# Side-chain requirements for a nanobody against a ToxN/AbiQ family toxin

This site on a Mammaliicoccus ToxN/AbiQ family toxin, part of a type III toxin-antitoxin system, poses a mixed chemical problem. Its helices and strands carry aliphatic and aromatic side chains, while the adjoining loops present asparagines, charged residues and backbone polar groups. A binder must cover the nonpolar surface while compensating the polar groups for the water they lose.

All structures here are predicted, and every binding outcome is computed from them rather than measured.

Target sequence: MTLQLYQVNDQYIKYLNSIDNRVPYNHEKNTWPYVGVIFSIKNYNYFIPLSSPKTKYKTLKENRTLTKIDKGCLGVLNHNNMFPVARGEFQKLDINNLDKQYAMLLLKQQKEIRKLENKIKRKSKKLYDLVNIDTLDNSGLKKFVVNLNY

Starting nanobody: EVQLVESGGGLVQPGGSLRLSCAASGFPIELVRMYWVRQAPGKGLEWVSEIRLKGGITKYADSVEGRFTISRDNAKNTLYLQMNSLRPEDTAVYYCAKGSLFIALGPGTFSSRGQGTLVTVSS

Co-folded model of the target and the binder:
């Protein structure tokens, strides 16, 4: 209901990485924060990975797929990176168990994300519908470049 | 382990029909977009068809529209391509491919494919 920071079970992230290598998997078992639950479909809950802030984010322009957190000062959310997590494979991130400096950053990010909750959910739902539900006729289709190798 | 196994290819006369199957394992096919692509002898890969996540929305290359039908059976984790009114230019190795877990607007990058199944359309 209210957006929070979550972690996803390590073995599940490893499984997702084996399905789609764009899902990053860190062998050092770092706790990666995820923003969710954005929405749910059947047994799957959708999450957006939360990255650390970078100076370059301040100059990015918001669009259909990108939401700036505190004008980019606290990072960005890339809605294109939203992905499904099976029921039972995620839990609330225990921010109090993290390094103090990092925990303070995450609390600031979570506070700003909650201010943006309606915007984040709306942009995410619109993107999901555009990609998965809306129909484009064949006259508007572009040929796809297919990479069949890793 | 992700695996895709295509079958159902063969030799068929022009105007004939074939039904290709793609048995998937290691992931649920309903989580990703699924594709058929083909490679004619001496040519590059050509996108043939796509089936999307919700509502079974399907897309086709202009060259096969109205003749080919993509479908899936999520309970069997299997993708299909019904090919009707086959022409010699449909001769190719046909591959199924899976899309990304990520929601993206641009062209998809396929990370896995099967070994392919050969379709030959010849008198």
């Amino acid at each position: 209901m209210t957006l929070q920071l979550y972690q996803v079970n390590d073995q599940y992230i490893k499984y997702l990485n084996s399905i789609d290598n764009r899902v990053p998997y860190n062998h050092e078992k770092n706790t990666w924060p995820y923003v969710g639950v954005i929405f749910s479909i059947k047994n799957y809950n959708y999450f957006i990975p939360l990255s650390s802030p970078k100076t370059k984010y301040k100059t990015l322009k918001e669009n259909r797929t990108l939401t700036k957190i505190d004008k980019g000062c606290l990072g960005v959310l890339n809605h294109n990176n939203m992905f499904p997590v099976a029921r039972g494979e995620f839990q609330k991130l225990d921010i109090n168990n993290l390094d103090k400096q990092y925990a303070m950053l995450l609390l600031k990010q979570q506070k700003e994300i909650r201010k943006l909750e309606n915007k984040i959910k709306r942009k995410s739902k619109k993107l999901y519908d555009l990609v998965n539900i809306d129909t484009l006729d064949n006259s508007g289709l572009k040929k796809f470049v297919v990479n069949l190798n890793y | 382990e992700v695996q895709l196994v295509e079958s159902g290819g063969g030799l068929v006369q022009p105007g004939g029909s074939l039904r290709l199957s793609c048995a998937a394992s290691g992931f649920p096919i309903e989580l990703v977009r699924m594709y058929w692509v083909r490679q004619a002898p001496g040519k590059g890969l050509e996108w043939v068809s796509e089936i999307r996540l919700k509502g079974g929305i399907t897309k086709y290359a202009d060259s096969v529209e109205g003749r080919f039908t993509i479908s899936r059976d999520n309970a069997k984790n299997t993708l299909y391509l019904q090919m009707n009114s086959l022409r010699p230019e449909d001769t190719a190795v046909y591959y199924c491919a899976k899309g990304s877990l990520f929601i993206a607007l641009g062209p998809g990058t396929f990370s896995s494919r099967g070994q392919g199944t050969l379709v030959t359309v010849s008198s």

Residues are numbered sequentially along each chain, not by an antibody scheme, and all substitutions are in the binder.

## Round 1: Leu105Tyr

In the computational screen, Leu105Tyr is predicted to leave binding about unchanged. In CDR3, Leu105 only grazes target Asn80, whereas the tyrosine rests against target Arg22. Aromatic rings often pair well with arginine, but this contact brings no evident gain, and the starting design remains the running best.

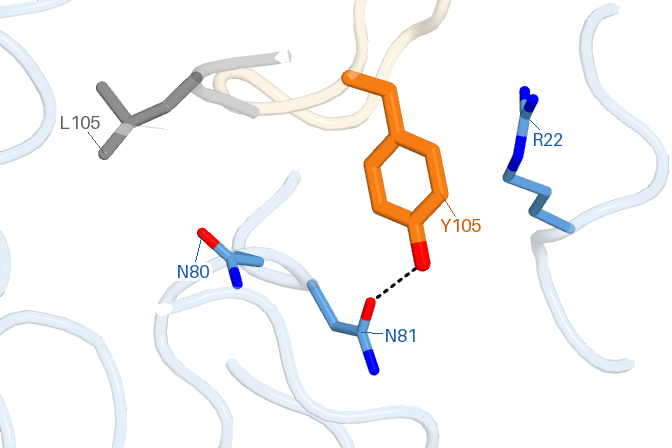
Leu105Tyr, with the old binder laid onto the new pose, showing the old side chain in gray, the new one in orange and target Arg22, Asn80 and Asn81 in blue. These views use one predicted model apiece and draw its polar contacts as dashes; the description keeps to bonds found in a majority of the models.

## Round 2: Leu53Arg and Ala104Gly

The Leu53Arg/Ala104Gly variant shows far better predicted binding. In CDR2, Arg53 lies against target Asn132, as the leucine does. In CDR3, the glancing contacts of Ala104 with target Asn80 and Val131 give way to a hydrogen bond between the backbones of Gly104 and target Asn80. The binder also shifts, its Gly26 backbone bonding to target Tyr15 and its Glu30 forming a salt bridge with target Lys42.

Glycine's small size and flexibility may let the loop approach more closely, although the effects of the two substitutions cannot be separated. Both are carried forward.

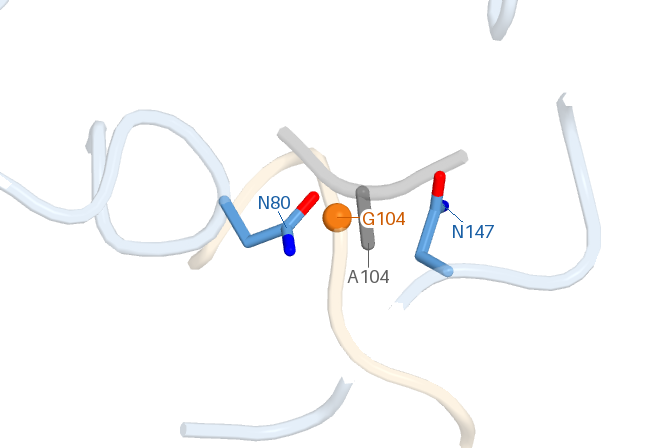
Ala104Gly with target Asn80 and Asn147.

## Round 3: Lys54Leu and Leu105Gln

Set against the running best, the Lys54Leu/Leu105Gln variant is predicted to bind tighter. In CDR2, Lys54 only brushes target Tyr128, while the leucine settles against target Asn132 and Ile133. Binder position 105 trades leucine's contact with target Arg22 for a glutamine hydrogen bond to target Asn81. Pairing hydrocarbon with hydrocarbon and amide with amide could each contribute, and both substitutions join the running best.

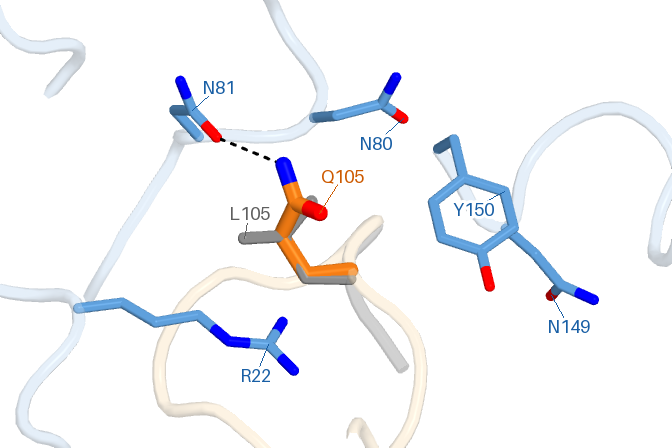
Leu105Gln with target Arg22, Asn80 and Asn81.

## Round 4: Arg52Phe and Ile103Phe

After Arg52Phe and Ile103Phe, the binder is expected to bind much more loosely. In CDR2, Phe52 contacts target Val131 and Asn132 but cannot reproduce arginine's hydrogen bond to the Val131 backbone. In CDR3, Ile103 sits among target Tyr46, Met82, Leu127 and Tyr128 and bonds backbone to backbone with Asn80 and Met82. Phe103 reaches target Phe39 but loses Leu127 and the Asn80 bond.

As the binder moves, its Arg33 bonds to the target Val131 backbone, but its Arg53, Leu54 and Gly104 each lose an interaction. The ring at 103 may be too bulky to keep the loop seated, though it is not tested alone. Neither substitution is kept.

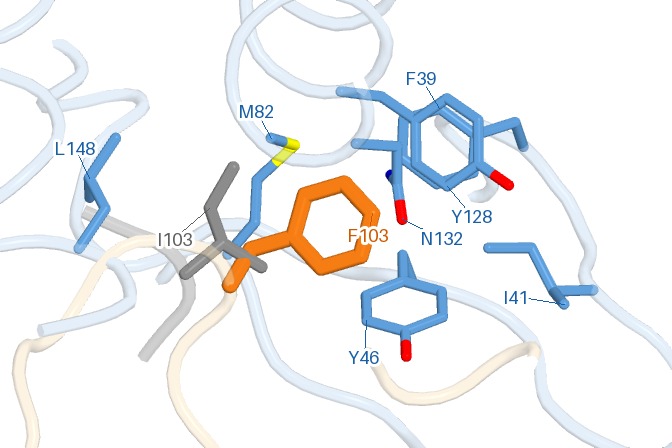
Ile103Phe with target Phe39, Tyr46, Met82 and Tyr128.

## Round 5: Ile103Asn

On this prediction, Ile103Asn would make binding much weaker. The variant cannot be placed reliably on the target, so its contacts are unknown. Asparagine is close to isoleucine in size, which suggests that the cost comes from offering a polar amide to the nonpolar cluster around target Met82 and Leu127. The binder retains Ile103.

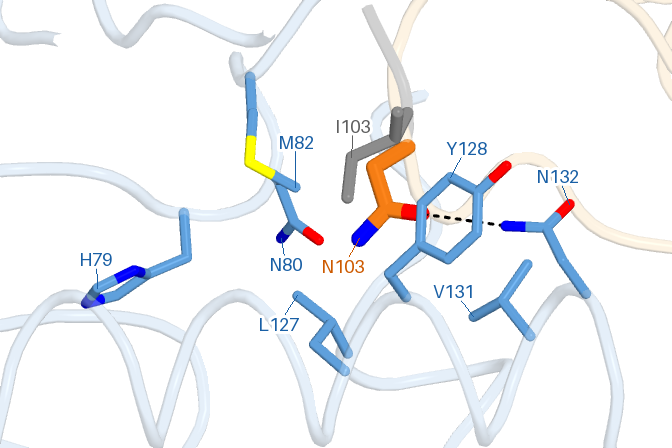
Ile103Asn with target Asn80, Met82, Leu127 and Tyr128.

## Round 6: Gly56Phe and Gly108Ser

Gly56Phe with Gly108Ser renders the modelled binder neither clearly more nor less potent at binding the target. In CDR2, Gly56 has no consistent partner, while the phenylalanine reaches target Ile133. CDR3 position 108 skims target Arg22 as either residue. Binder Ile57 gains contact with target Thr135, and framework Val2 loses target Ile19. These changes may offset one another, and the running best stands.

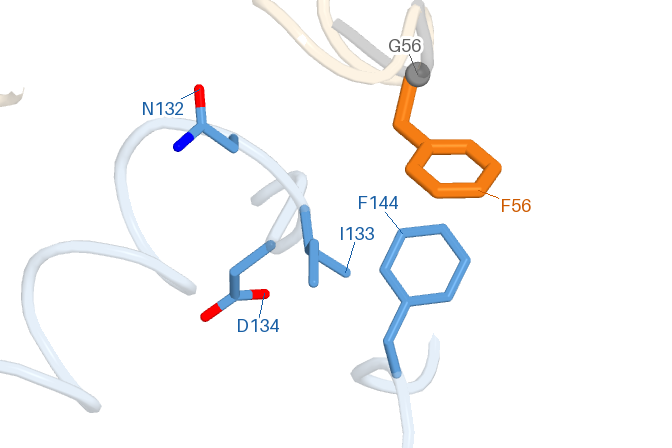
Gly56Phe with target Asn132, Ile133 and Asp134.

## Round 7: Gly104Leu

The screen predicts that Gly104Leu weakens binding sharply. The leucine still bonds to target Asn80 through its own backbone and adds packing against target Asn80 and Leu127. However, the binder shifts, breaking the hydrogen bonds from its Ile103, Gln105 and Gly106 to target Met82, Asn81 and Arg22, respectively. A large side chain here appears to push the surrounding loop out of alignment, so Gly104 stays.

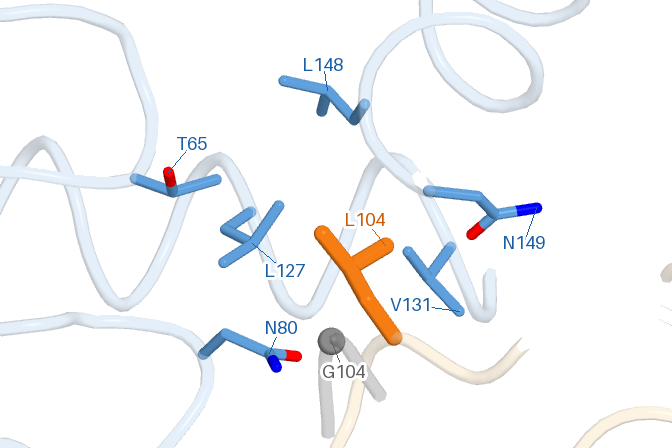
Gly104Leu with target Asn80, Leu127 and Val131.

## Round 8: Leu31Ile and Gln105Val

The Leu31Ile/Gln105Val variant shows poorer computed binding. In CDR1, Ile31 keeps leucine's contacts with target Tyr44 and Pro84. Val105 leans on target Arg22 but has no amide to bond with target Asn81. In the altered pose, binder Leu54 exchanges target Ile133 for Ile41, binder Arg33 bonds to the target Val131 backbone, and binder Gly106 loses its bond to target Arg22. The missing CDR3 hydrogen bonds are a plausible cause, although the different branching at 31 may also matter. Both substitutions are dropped.

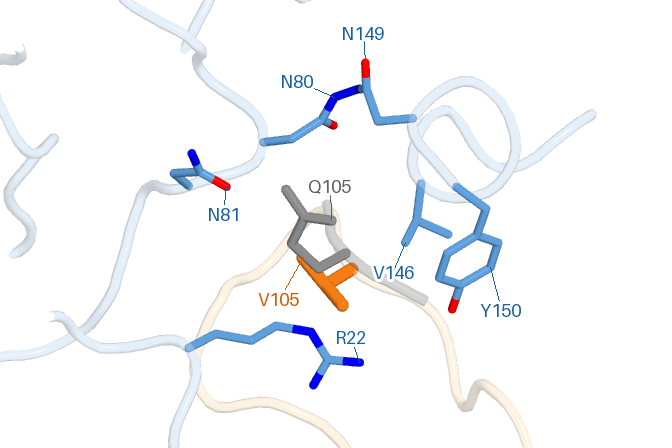
Gln105Val with target Arg22, Asn80 and Asn81.

## Round 9: Pro28Ser and Ser112Asn

Compared with the running best, the Pro28Ser/Ser112Asn variant is predicted to bind more weakly. CDR1 position 28 stays at the fringe of target Tyr15 and Tyr44, and CDR3 position 112 makes no lasting contact in either form. The contacts do not explain this result, and neither substitution is kept.

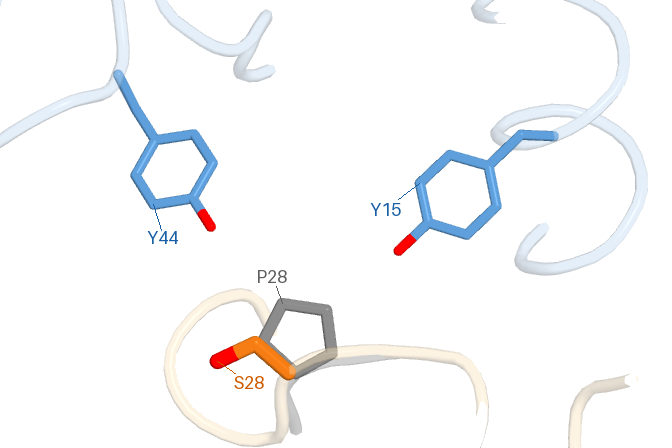
Pro28Ser with target Tyr15 and Tyr44.

## Round 10: Leu31Met and Arg33Leu

With Leu31Met and Arg33Leu in CDR1, the binder is expected to bind more loosely. Met31 covers target Tyr44 and Pro84, as leucine does. Binder position 33 remains marginal, with arginine brushing target Val131 and leucine brushing Val131 and Asn132. A change of pose brings binder Arg52 against target Asn132 but breaks the bond from binder Gly26 to target Tyr15. Either substitution could be unsettling CDR1, and the running best is unchanged.

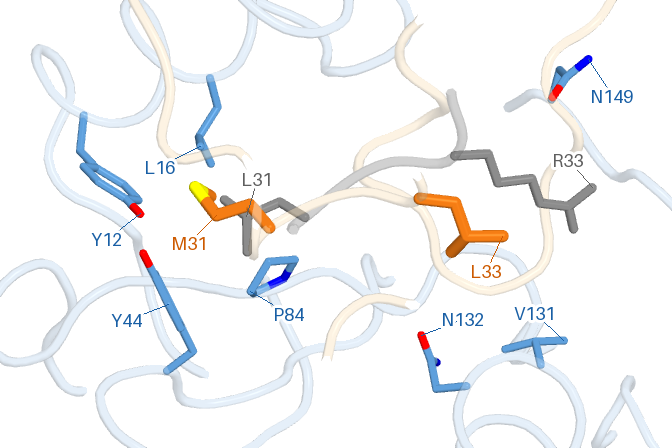
Leu31Met and Arg33Leu with target Tyr44, Pro84, Val131 and Asn132.

## Round 11: Arg52Val

By this prediction, Arg52Val would make little difference to binding. Valine gives up the hydrogen bond to the target Val131 backbone and contacts target Asn132 instead. Binder Arg33 now bonds to that backbone, which may compensate for the loss. The running best keeps Arg52.

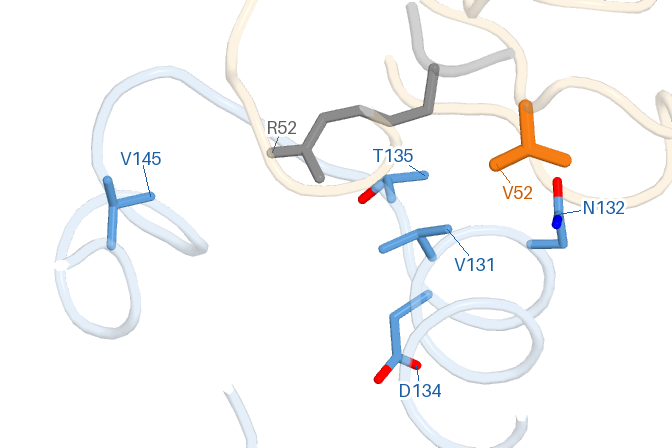
Arg52Val with target Val131, Asn132 and Asp134.

## Round 12: Leu101Phe

Leu101Phe renders the binder far less potent in predicted binding. In CDR3, Leu101 nestles against target Leu16, Ile19 and Asp20, and its backbone bonds to Asp20. Phenylalanine preserves that bond and the Leu16 and Ile19 contacts, but packs against target Pro84 in place of Asp20. This modest exchange hardly accounts for so large a loss, though the flat, rigid ring may fit the space poorly. Leu101 stays.

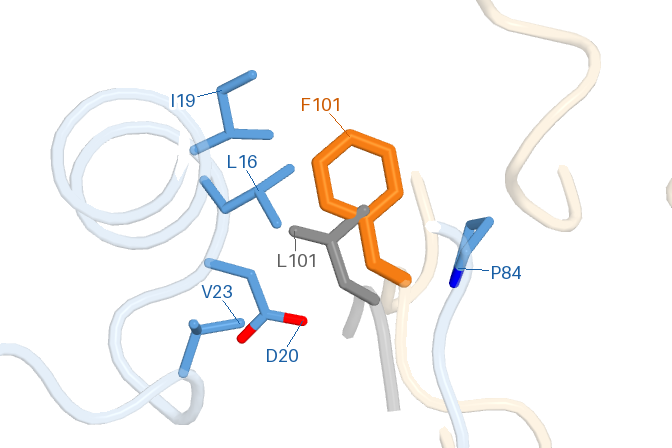
Leu101Phe with target Leu16, Ile19, Asp20 and Pro84.

## Round 13: Arg33Tyr and Leu101Tyr

In the screen, Arg33Tyr with Leu101Tyr is predicted to weaken binding greatly. Where Arg33 only grazes target Val131, Tyr33 lies against it and bonds to its backbone. The binder moves, and its Arg52 gains bonds to the backbones of target Leu130 and Asp134. Tyr101, like Phe101, exchanges packing against target Asp20 for Pro84. The parallel suggests that a ring at 101 costs more than the added bonds return. Neither substitution is carried forward.

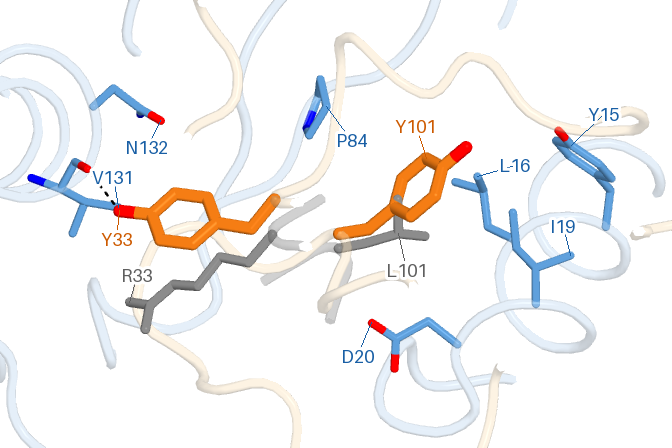
Leu101Tyr and Arg33Tyr with target Leu16, Ile19, Asp20, Pro84 and Val131.

## Round 14: Val32Leu

The Val32Leu variant shows better predicted binding. In CDR1, Val32 has no regular contact with the target, whereas the longer leucine just reaches target Ile19. So light a contact is an incomplete explanation, but the extra carbon may help fill the edge of this nonpolar patch. The variant becomes the running best.

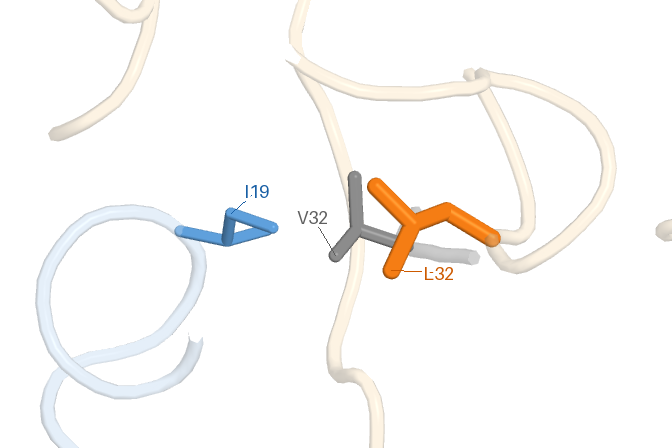
Val32Leu with target Ile19.

## Round 15: Arg53Thr and Lys98Phe

Relative to the running best, the Arg53Thr/Lys98Phe variant is computed to bind far more weakly. Arg53 both bonds to and lies against target Asn132, while threonine offers hydrogen bonds without the packing. In CDR3, Phe98 still contacts target Ile19 but lacks the amine with which lysine bonds to that residue's backbone.

The binder repositions, bringing its Pro28 against target Tyr44 and its Leu54 against target Ile41 and Tyr128. These gains apparently fail to offset the losses, which cannot be assigned to one substitution. Both are dropped.

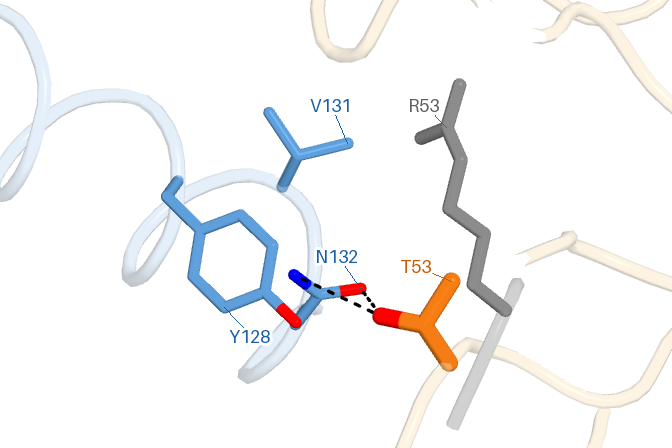
Arg53Thr with target Tyr128, Val131 and Asn132.

## Round 16: Leu101Phe and Phe110Leu

After Leu101Phe and Phe110Leu, binding is expected to be much looser. Here Phe101 keeps all of leucine's contacts and adds target Pro84, while CDR3 position 110 loses its faint contact with target Val146. Binder Ile57 gains contact with target Asn132, and the binder Pro107 backbone bonds to target Arg22. The contacts alone do not explain the decline, but it agrees with the penalty for Leu101Phe by itself. Neither substitution is kept.

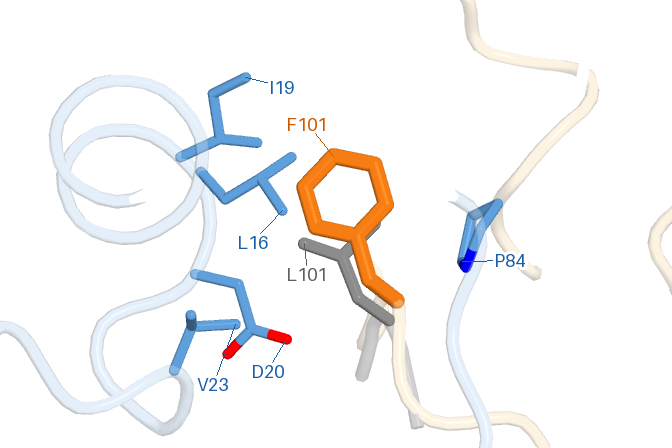
Leu101Phe with target Leu16, Ile19, Asp20, Val23 and Pro84.

## The best design

The best design overall comes from round 14 and carries Val32Leu, Leu53Arg, Lys54Leu, Ala104Gly and Leu105Gln. Its interface is modelled with confidence, and its predicted binding is far better than that of the starting nanobody.

Final sequence: EVQLVESGGGLVQPGGSLRLSCAASGFPIELLRMYWVRQAPGKGLEWVSEIRRLGGITKYADSVEGRFTISRDNAKNTLYLQMNSLRPEDTAVYYCAKGSLFIGQGPGTFSSRGQGTLVTVSS

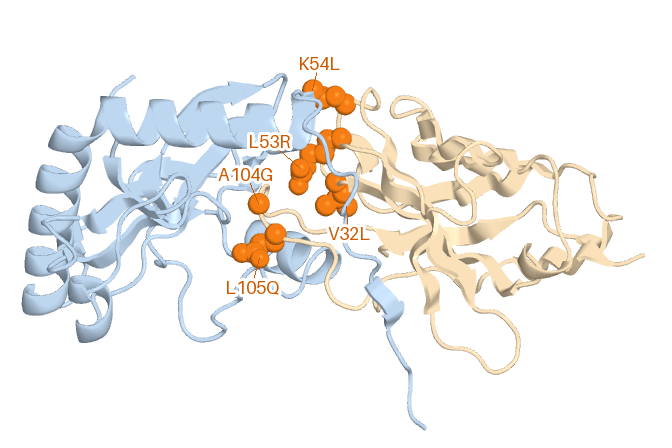
The whole final complex, with the target in pale blue, the binder in pale orange and the side chains that differ from the start as orange spheres.

## What this target wants from a binder

The predictions favor a closely fitted CDR3. Binder Leu101 meets target Leu16 and Ile19, binder Phe102 lies among target Arg22, Val23, Asn81 and Phe83, and binder Ile103 meets target Met82, Leu127 and Tyr128. Branched aliphatic side chains fare best at 101 and 103, and glycine at 104, where the loop pairs with the target backbone at Asn80 and Met82. Polar side chains surround this core, with binder Lys98, Ser100 and Gln105 bonding to the target's Ile19 backbone, Asp20 and Asn81, respectively. Positions 100 and 102 are not varied, so their roles rest on modelled contacts alone.

In CDR1, the favored design has leucines at 31, against target Tyr44 and Pro84, and at 32, near target Ile19. In CDR2, it places the long, polar Arg53 and nonpolar Leu54 over target Asn132 and Ile133. The preferences at binder positions 31, 53, 54, 98 and 105 come from paired substitutions and are less certain, while position 52 tolerates valine.

The predictions most clearly disfavor an aromatic ring at 101, a polar amide at 103 and a bulky side chain at 104, and they give reason to be wary of a ring at 103. They favor preserving the fit and backbone hydrogen bonds of CDR3 over adding contacts with larger side chains.